# Mutating an antibody against a Streptomyces peptidoglycan binding-like domain

A tryptophan stands at the end of a helix in this target, a peptidoglycan binding-like domain-containing protein from Streptomyces. Around it lie small hydrophobic side chains, a tyrosine and several arginines. The binder is an antibody Fv, and its structures and binding effects here are all computed predictions, not measurements.

Target sequence (possibly one domain of the protein): MDPDGAGTLREGATGPEVTELQQRLLRIPDVYRDGATSGSYDPTLTAAVARFQLWYGIRGDETGVYGNDTRAALESRTAPVSG

Starting binder: VH: QVQLPESGPRLVKPSETLSLTCSVSGESISSRRYFWTWIRQHPGKGLEWIGNIFVMSITSYSPSLKTRLTISIDTSKNQFYLRLNSATAADTAVYYCARFPMGGREELEEKDNKPVWGQGTTVTVSS VL: DIVMTQSPLSLPVTPGEPASISCRSSQSLLTPTGIDLLDWYLQKPGQSPQLLIYLASNRFSGVPDRFSGSGSGTYFTLKISRVEAEDVGVYYCMQGIDLKFTFGQGTKVEIK

Binder residues carry H: for the heavy chain or L: for the light chain, and target residues have no prefix. Numbering is sequential along each chain and follows no antibody scheme.

At the start, the light chain meets the helical stretch from Ala47 to Tyr56, including Trp55, while the heavy chain reaches the loop from Arg59 to Thr63. Each variant is built on the running best and compared with it.

## 1. L:T31W

With L:T31W in CDR-L1, the binder is predicted to bind the target far less readily. L:Thr31 rests against Trp55, whereas the mutant yields no reliable model of the complex. A bulky indole may not fit where a small threonine sits. The starting design stays the running best.

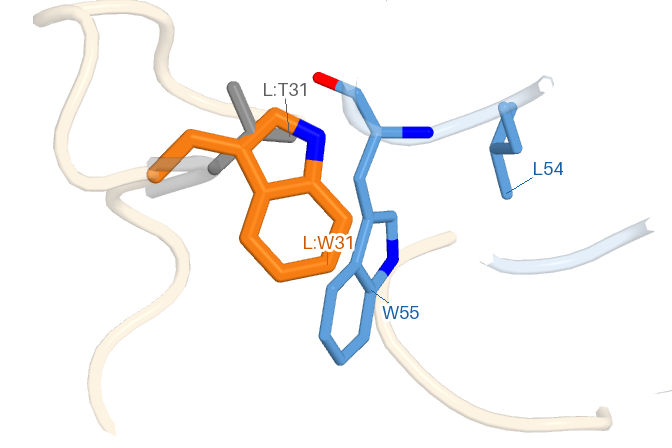
L:T31W is laid onto the earlier pose near Leu54 and Trp55, with the old side chain gray, the new one orange and target residues blue. Here and below, any dashes link polar atoms that lie close in one sampled model; some don't hold up in repeat predictions, and the text doesn't count them.

## 2. H:S57D

In silico, H:S57D in CDR-H2 should lower affinity for the target. H:Ser57 hydrogen-bonds to Glu11, but aspartate finds no lasting partner. The binder shifts, gaining contact with Gln53 and losing Pro43 and Ala47. Repulsion between the aspartate and Glu11 is a plausible cause. The mutation is dropped.

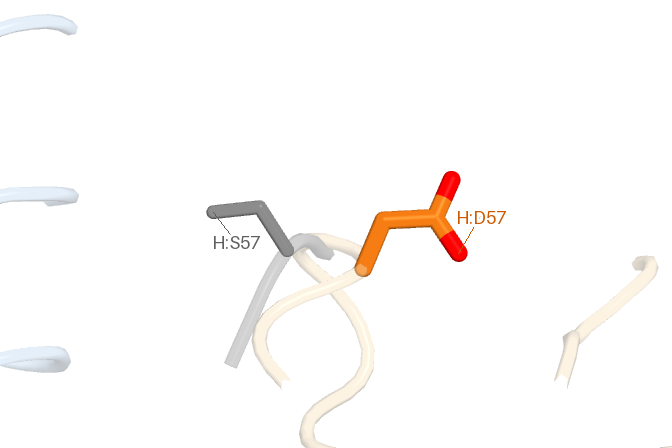
H:S57D is shown with the old binder laid onto the new pose, and no target residue is near enough to draw.

## 3. L:T33I and L:I97Y

Relative to the running best, L:T33I in CDR-L1 with L:I97Y in CDR-L3 gives a better predicted binder. L:Ile33 gives up threonine's hydrogen bond to the Trp55 backbone but stays against Tyr56. L:Tyr97 keeps its own backbone hydrogen bond to Trp55 and adds close contact with that residue.

More hydrophobic surface against this aromatic patch may outweigh the lost bond, though neither mutation can be credited alone. The pair becomes the running best.

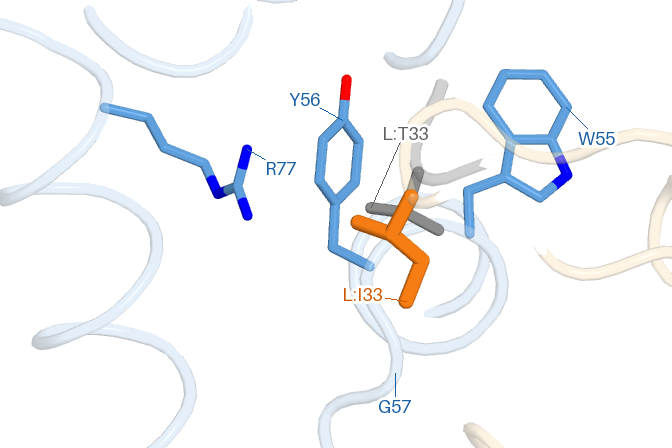
L:T33I is shown with Trp55, Tyr56, Gly57 and Arg77.

## 4. H:S57T

Predicted binding stays put with H:S57T in CDR-H2. Threonine only grazes Glu11, where serine makes a hydrogen bond, and a few contacts elsewhere rearrange. The bond therefore looks dispensable, which suggests that aspartate's charge was the problem in variant 2. Serine stays.

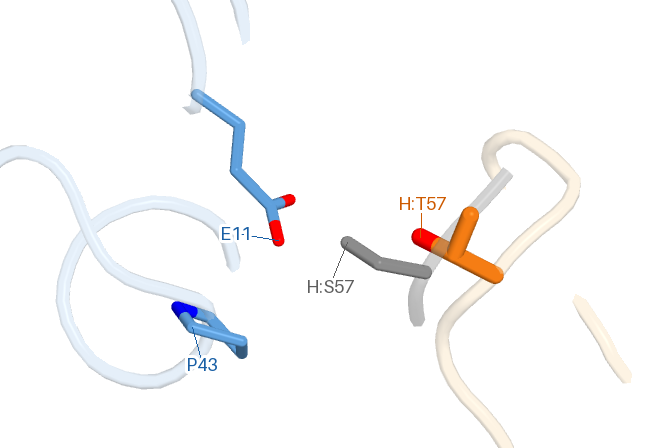
H:S57T is shown with Glu11 and Pro43.

## 5. H:R33N

The computed verdict on H:R33N in CDR-H1 is improved binding. In the running best, H:Arg33 lies against Arg59 and hydrogen-bonds to its backbone. Asparagine bonds to Thr63 instead, and neighboring H:Arg32 gains a hydrogen bond to the Thr63 backbone. A short polar side chain may suit the loop in this setting. The mutation is carried forward.

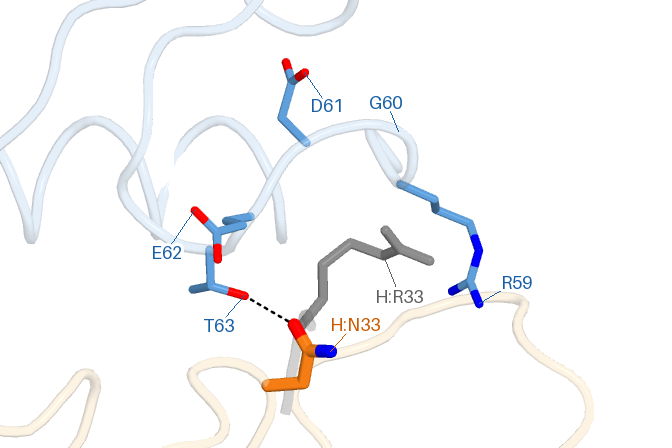
H:R33N is shown beside the target loop from Arg59 to Thr63.

## 6. H:M102F

The H:M102F variant, mutated in CDR-H3, is expected to bind about equally well. Phenylalanine covers Ala50, Leu54 and Thr63 just as methionine does, while H:Phe54 loses touch with Ala50. Either hydrophobic side chain seems able to fill this space. The running best is unchanged.

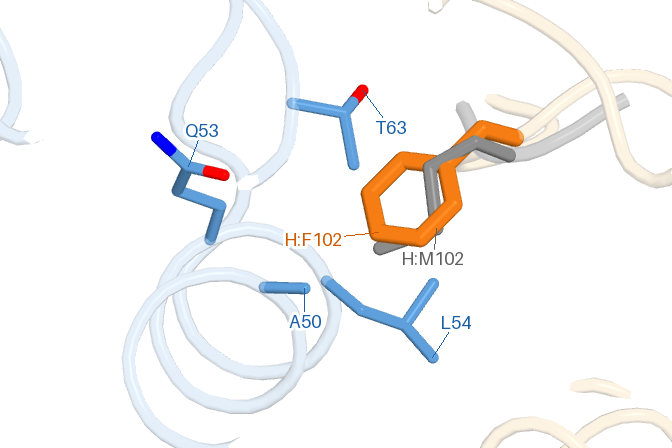
H:M102F is shown with Ala50, Gln53, Leu54 and Thr63.

## 7. H:N33R and H:M102F

With H:N33R and H:M102F together, the binder is predicted to bind as before. The restored arginine trades the Thr63 hydrogen bond for one to the Arg59 backbone. H:Phe102 adds Gln53 to its contacts, while H:Phe54 leaves Ala50 and Thr63.

Variant 5 might lead us to expect a loss. The contacts do not explain its absence, and asparagine's advantage may depend on the surrounding residues. Neither mutation is kept.

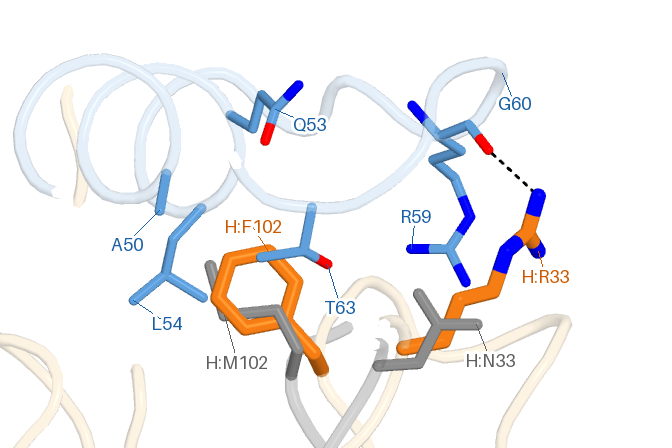
H:M102F and H:N33R are shown with Ala50, Gln53, Leu54, Arg59, Gly60 and Thr63.

## 8. H:M102F and L:L37Y

In silico, H:M102F with L:L37Y in CDR-L1 should not alter affinity. L:Tyr37 keeps leucine's contact with Leu54 and adds a hydrogen bond to its backbone. However, position H:102 no longer reaches Ala50, and H:Asn33 loses its bond to Thr63. Gains and losses may cancel, and the pair is set aside.

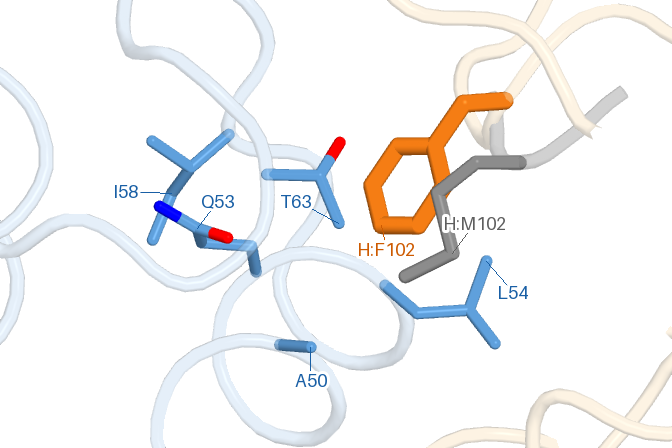
H:M102F is shown with Ala50, Gln53, Leu54, Ile58 and Thr63.

## 9. H:E106M and L:L37S

H:E106M in CDR-H3 with L:L37S in CDR-L1 makes a poorer predicted binder than the running best. H:Glu106 forms a salt bridge with Arg59 and L:Leu37 touches Leu54, but neither replacement holds a steady contact. H:Met102 also slips off Ala50 and Leu54.

Methionine cannot pair with a charge, and serine is probably too small to cover Leu54. Either could account for the decline, and both are discarded.

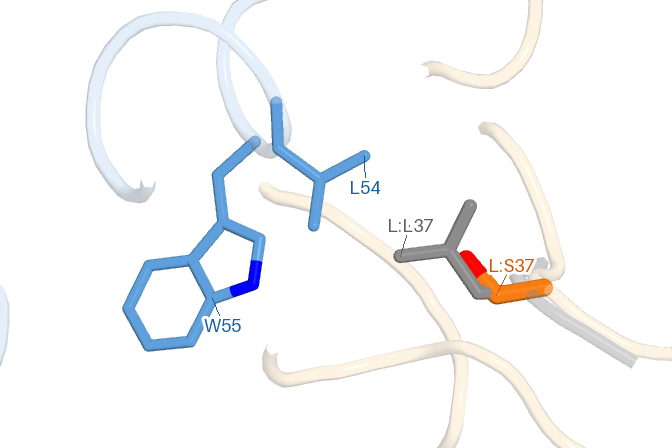
L:L37S is shown with Leu54 and Trp55.

## 10. H:G104K and L:D98W

Predicted binding goes down sharply with H:G104K in CDR-H3 and L:D98W in CDR-L3. Beforehand, H:Gly104 brushes Arg59 and L:Asp98 forms salt bridges with the target's Arg33 and Arg51. Afterward, no placement of the binder can be trusted.

Lysine would bring positive charge toward Arg59, and tryptophan removes the charge that pairs with the other arginines. This variant cannot separate those effects, and it is dropped.

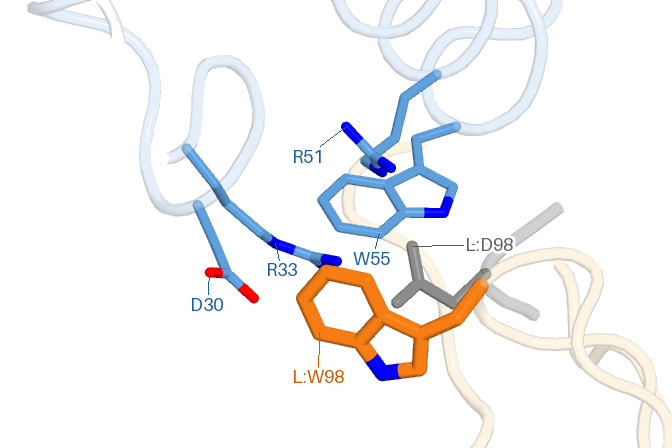
L:D98W is laid onto the earlier pose near the target's Asp30, Arg33, Arg51 and Trp55.

## 11. H:M102F and H:R105L

The computed verdict on H:M102F with H:R105L, both in CDR-H3, is improved binding. H:Arg105 only skims Arg59, and leucine has no stable contact, yet the binder repositions. H:Phe102 lies against Gln53, Leu54 and Thr63, and its backbone and that of H:Gly103 now hydrogen-bond to Arg59. H:Asn33 gains Asp61 and Glu62 as H:Arg32 lets go of the loop.

Since H:M102F alone was neutral on this background, the gain appears to need H:R105L, by itself or in combination. Removing a positive charge may let CDR-H3 settle against Arg59. Both mutations join the running best.

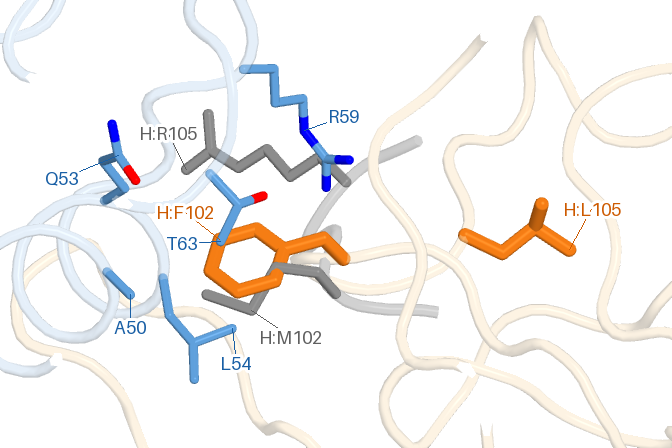
H:M102F and H:R105L are shown with Ala50, Gln53, Leu54, Arg59 and Thr63.

## 12. H:F54V

The H:F54V variant, mutated in CDR-H2, is expected to bind about as well as the running best. Valine touches Thr63 just as phenylalanine does, so the aromatic ring seems unnecessary in this pose. Phenylalanine nevertheless stays.

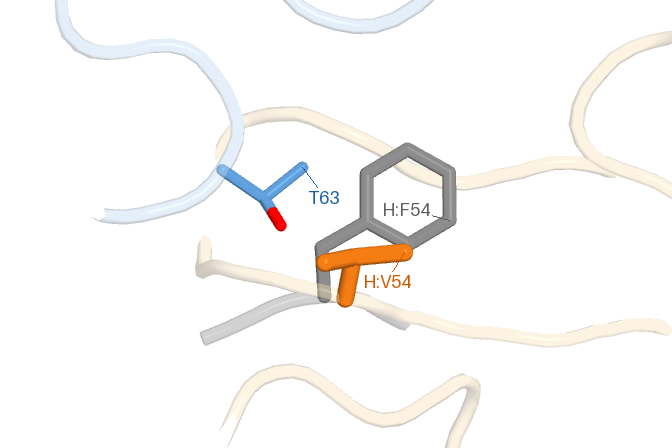
H:F54V is shown with Thr63.

## 13. H:F102W

With H:F102W in CDR-H3, the binder is predicted to bind less readily. Tryptophan retains Gln53, Leu54 and Thr63, adds Ala50 and hydrogen-bonds to the backbone of the target's Ile58. However, the bond from its own backbone to Arg59 is gone.

More contact need not help: the larger ring may displace a loop that accommodates methionine or phenylalanine. The mutation is rejected.

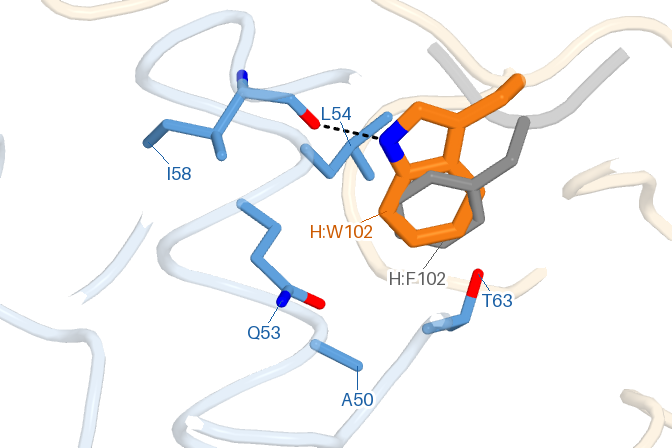
H:F102W is shown with Ala50, Gln53, Leu54, Ile58 and Thr63.

## 14. H:G104R and L:I33T

In silico, H:G104R in CDR-H3 with L:I33T in CDR-L1 should lower affinity. H:Gly104 now uses its backbone to hydrogen-bond to Arg59. Arginine instead leans against Arg59 and bonds to the backbone of the target's Ile58. L:Thr33 recovers its bond to the Trp55 backbone. The pose moves, and H:Arg32 takes over loop contacts from H:Asn33.

Positive charge beside Arg59 is a suspect, as in variant 10, but the reversion could also contribute. Neither mutation is kept.

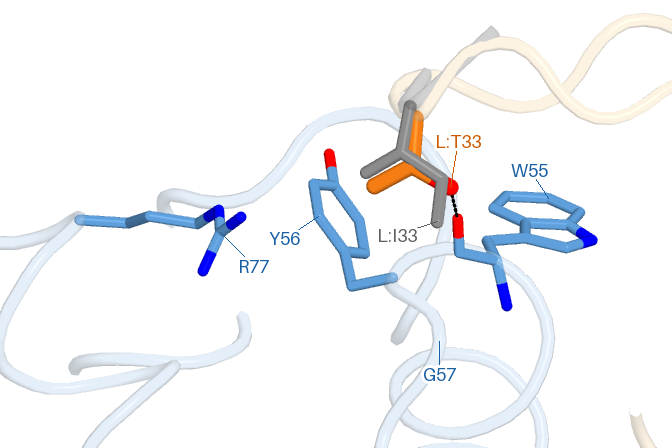
L:I33T is shown with Trp55, Tyr56, Gly57 and Arg77.

## 15. L:Y97V and L:L99F

Relative to the running best, L:Y97V with L:L99F in CDR-L3 gives a much poorer predicted binder. L:Tyr97 lies against Trp55, and L:Leu99 nestles among Ala50, Arg51 and Leu54. The mutant has no dependable bound structure.

Valine offers Trp55 less surface, while phenylalanine may crowd the helix. The similarly branched isoleucine was tolerated at L:97 in the starting design, which casts some suspicion on L:L99F without isolating it. Both are dropped.

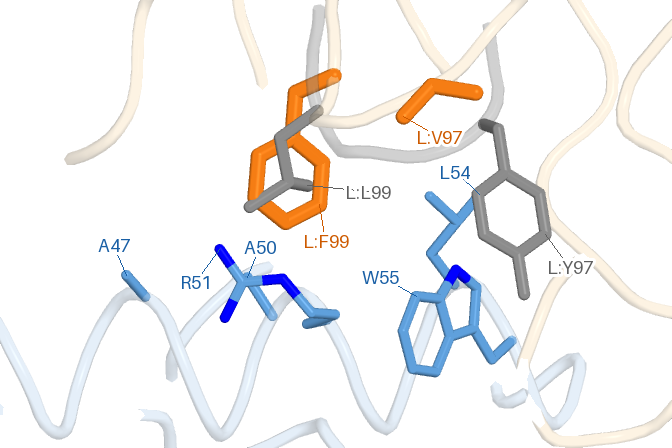
L:L99F and L:Y97V are shown with Ala47, Ala50, Arg51, Leu54 and Trp55.

## 16. H:N33I and L:I33Y

Predicted binding goes down with H:N33I in CDR-H1 and L:I33Y in CDR-L1. H:Ile33 touches Thr63 but cannot reproduce asparagine's hydrogen bonds to Asp61 and Thr63. L:Tyr33 keeps Tyr56, adds Gly57 and forms a backbone-to-backbone hydrogen bond with Trp55.

The binder shifts, and the backbone of H:102 through H:104 releases Arg59. These lost polar contacts may outweigh the gains, whichever mutation causes the shift. The running best stands.

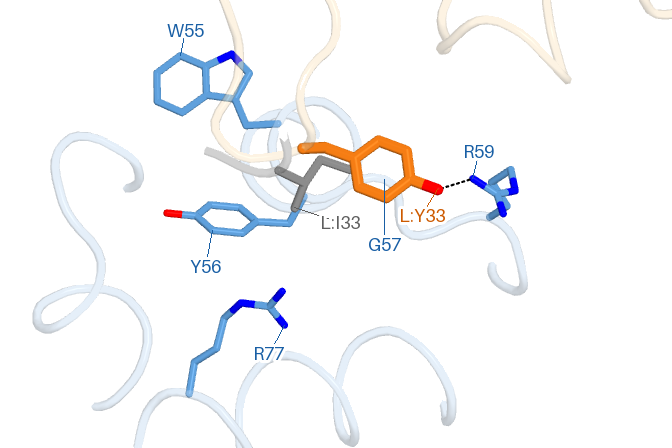
L:I33Y is shown with Trp55, Tyr56, Gly57, Arg59 and Arg77.

## 17. H:F54Y and L:L99Y

The computed verdict on H:F54Y in CDR-H2 with L:L99Y in CDR-L3 is greatly reduced binding. H:Tyr54 loses phenylalanine's contact with Thr63. L:Tyr99 still meets Ala50 and Leu54 and bonds to the Ala50 backbone, but leaves Arg51. As the pose changes, H:Asn33 loses hydrogen bonds to Asp61 and Thr63, and H:Phe102 loses its bond to Arg59.

A ring at L:99 again accompanies a large decline and may be too bulky, though H:F54Y could share the blame. The pair is discarded.

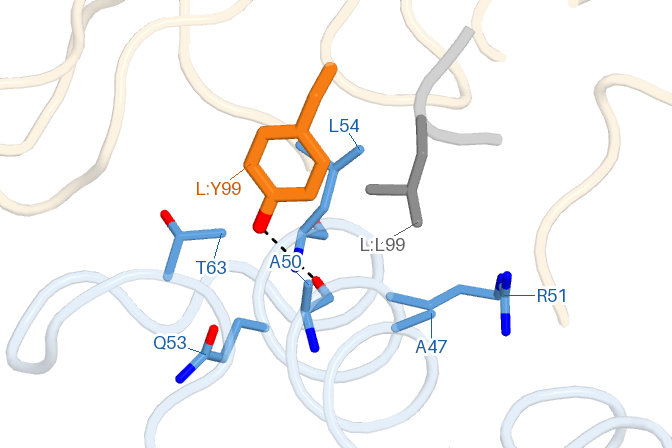
L:L99Y is shown with Ala47, Ala50, Arg51, Gln53, Leu54 and Thr63.

## 18. L:D98Y

The L:D98Y variant, mutated in CDR-L3, is expected to bind far worse. Tyrosine rests against Trp55 but forfeits aspartate's salt bridges with the target's Arg33 and Arg51. The heavy chain also loses hydrogen bonds to Arg59 and Asp61.

This single mutation isolates a position also changed in variant 10, and suggests that aromatic contact cannot replace the charge pairing. Aspartate stays.

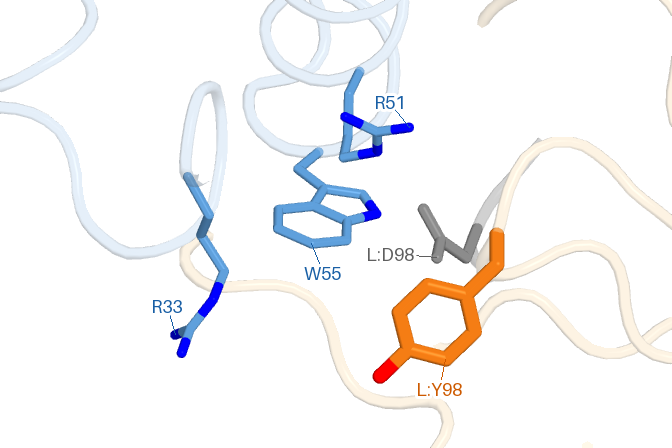
L:D98Y is shown with the target's Arg33, Arg51 and Trp55.

## The resulting design

The best design overall is variant 11, carrying H:R33N, H:M102F, H:R105L, L:T33I and L:I97Y. It is predicted to bind far better than the starting design, and its interface is modelled with confidence.

Final binder: VH: QVQLPESGPRLVKPSETLSLTCSVSGESISSRNYFWTWIRQHPGKGLEWIGNIFVMSITSYSPSLKTRLTISIDTSKNQFYLRLNSATAADTAVYYCARFPFGGLEELEEKDNKPVWGQGTTVTVSS VL: DIVMTQSPLSLPVTPGEPASISCRSSQSLLTPIGIDLLDWYLQKPGQSPQLLIYLASNRFSGVPDRFSGSGSGTYFTLKISRVEAEDVGVYYCMQGYDLKFTFGQGTKVEIK

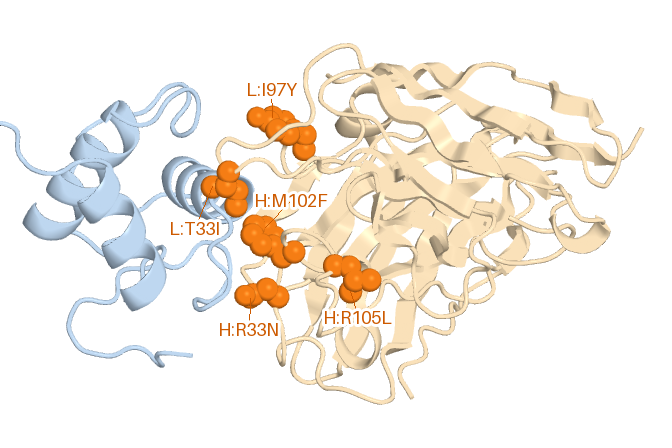
The whole final complex is shown with the target pale blue, the binder pale orange and side chains that differ from the start as orange spheres.

## What this target wants

On the light chain, the predictions favor aspartate at L:98, facing the target's Arg33 and Arg51. They also favor hydrophobic cover for Leu54, Trp55 and Tyr56: L:Ile33 and L:Tyr97 as a pair, leucine at L:99, and leucine or tyrosine at L:37. Position L:31 seems to need a small side chain such as threonine.

On the heavy chain, they favor a CDR-H3 backbone that hydrogen-bonds to Arg59, with glycines at H:103 and H:104 and H:Glu106 supplying a salt bridge. H:Phe102 works best alongside H:Leu105, and polar H:Asn33 suits the stretch from Asp61 to Thr63. There is latitude for valine at H:54 and threonine at H:57.

Single mutations argue against tryptophan at L:31 or H:102, tyrosine at L:98 and aspartate near Glu11. Paired mutations suggest, less firmly, avoiding aromatic rings at L:99 and positive charge in CDR-H3 beside Arg59.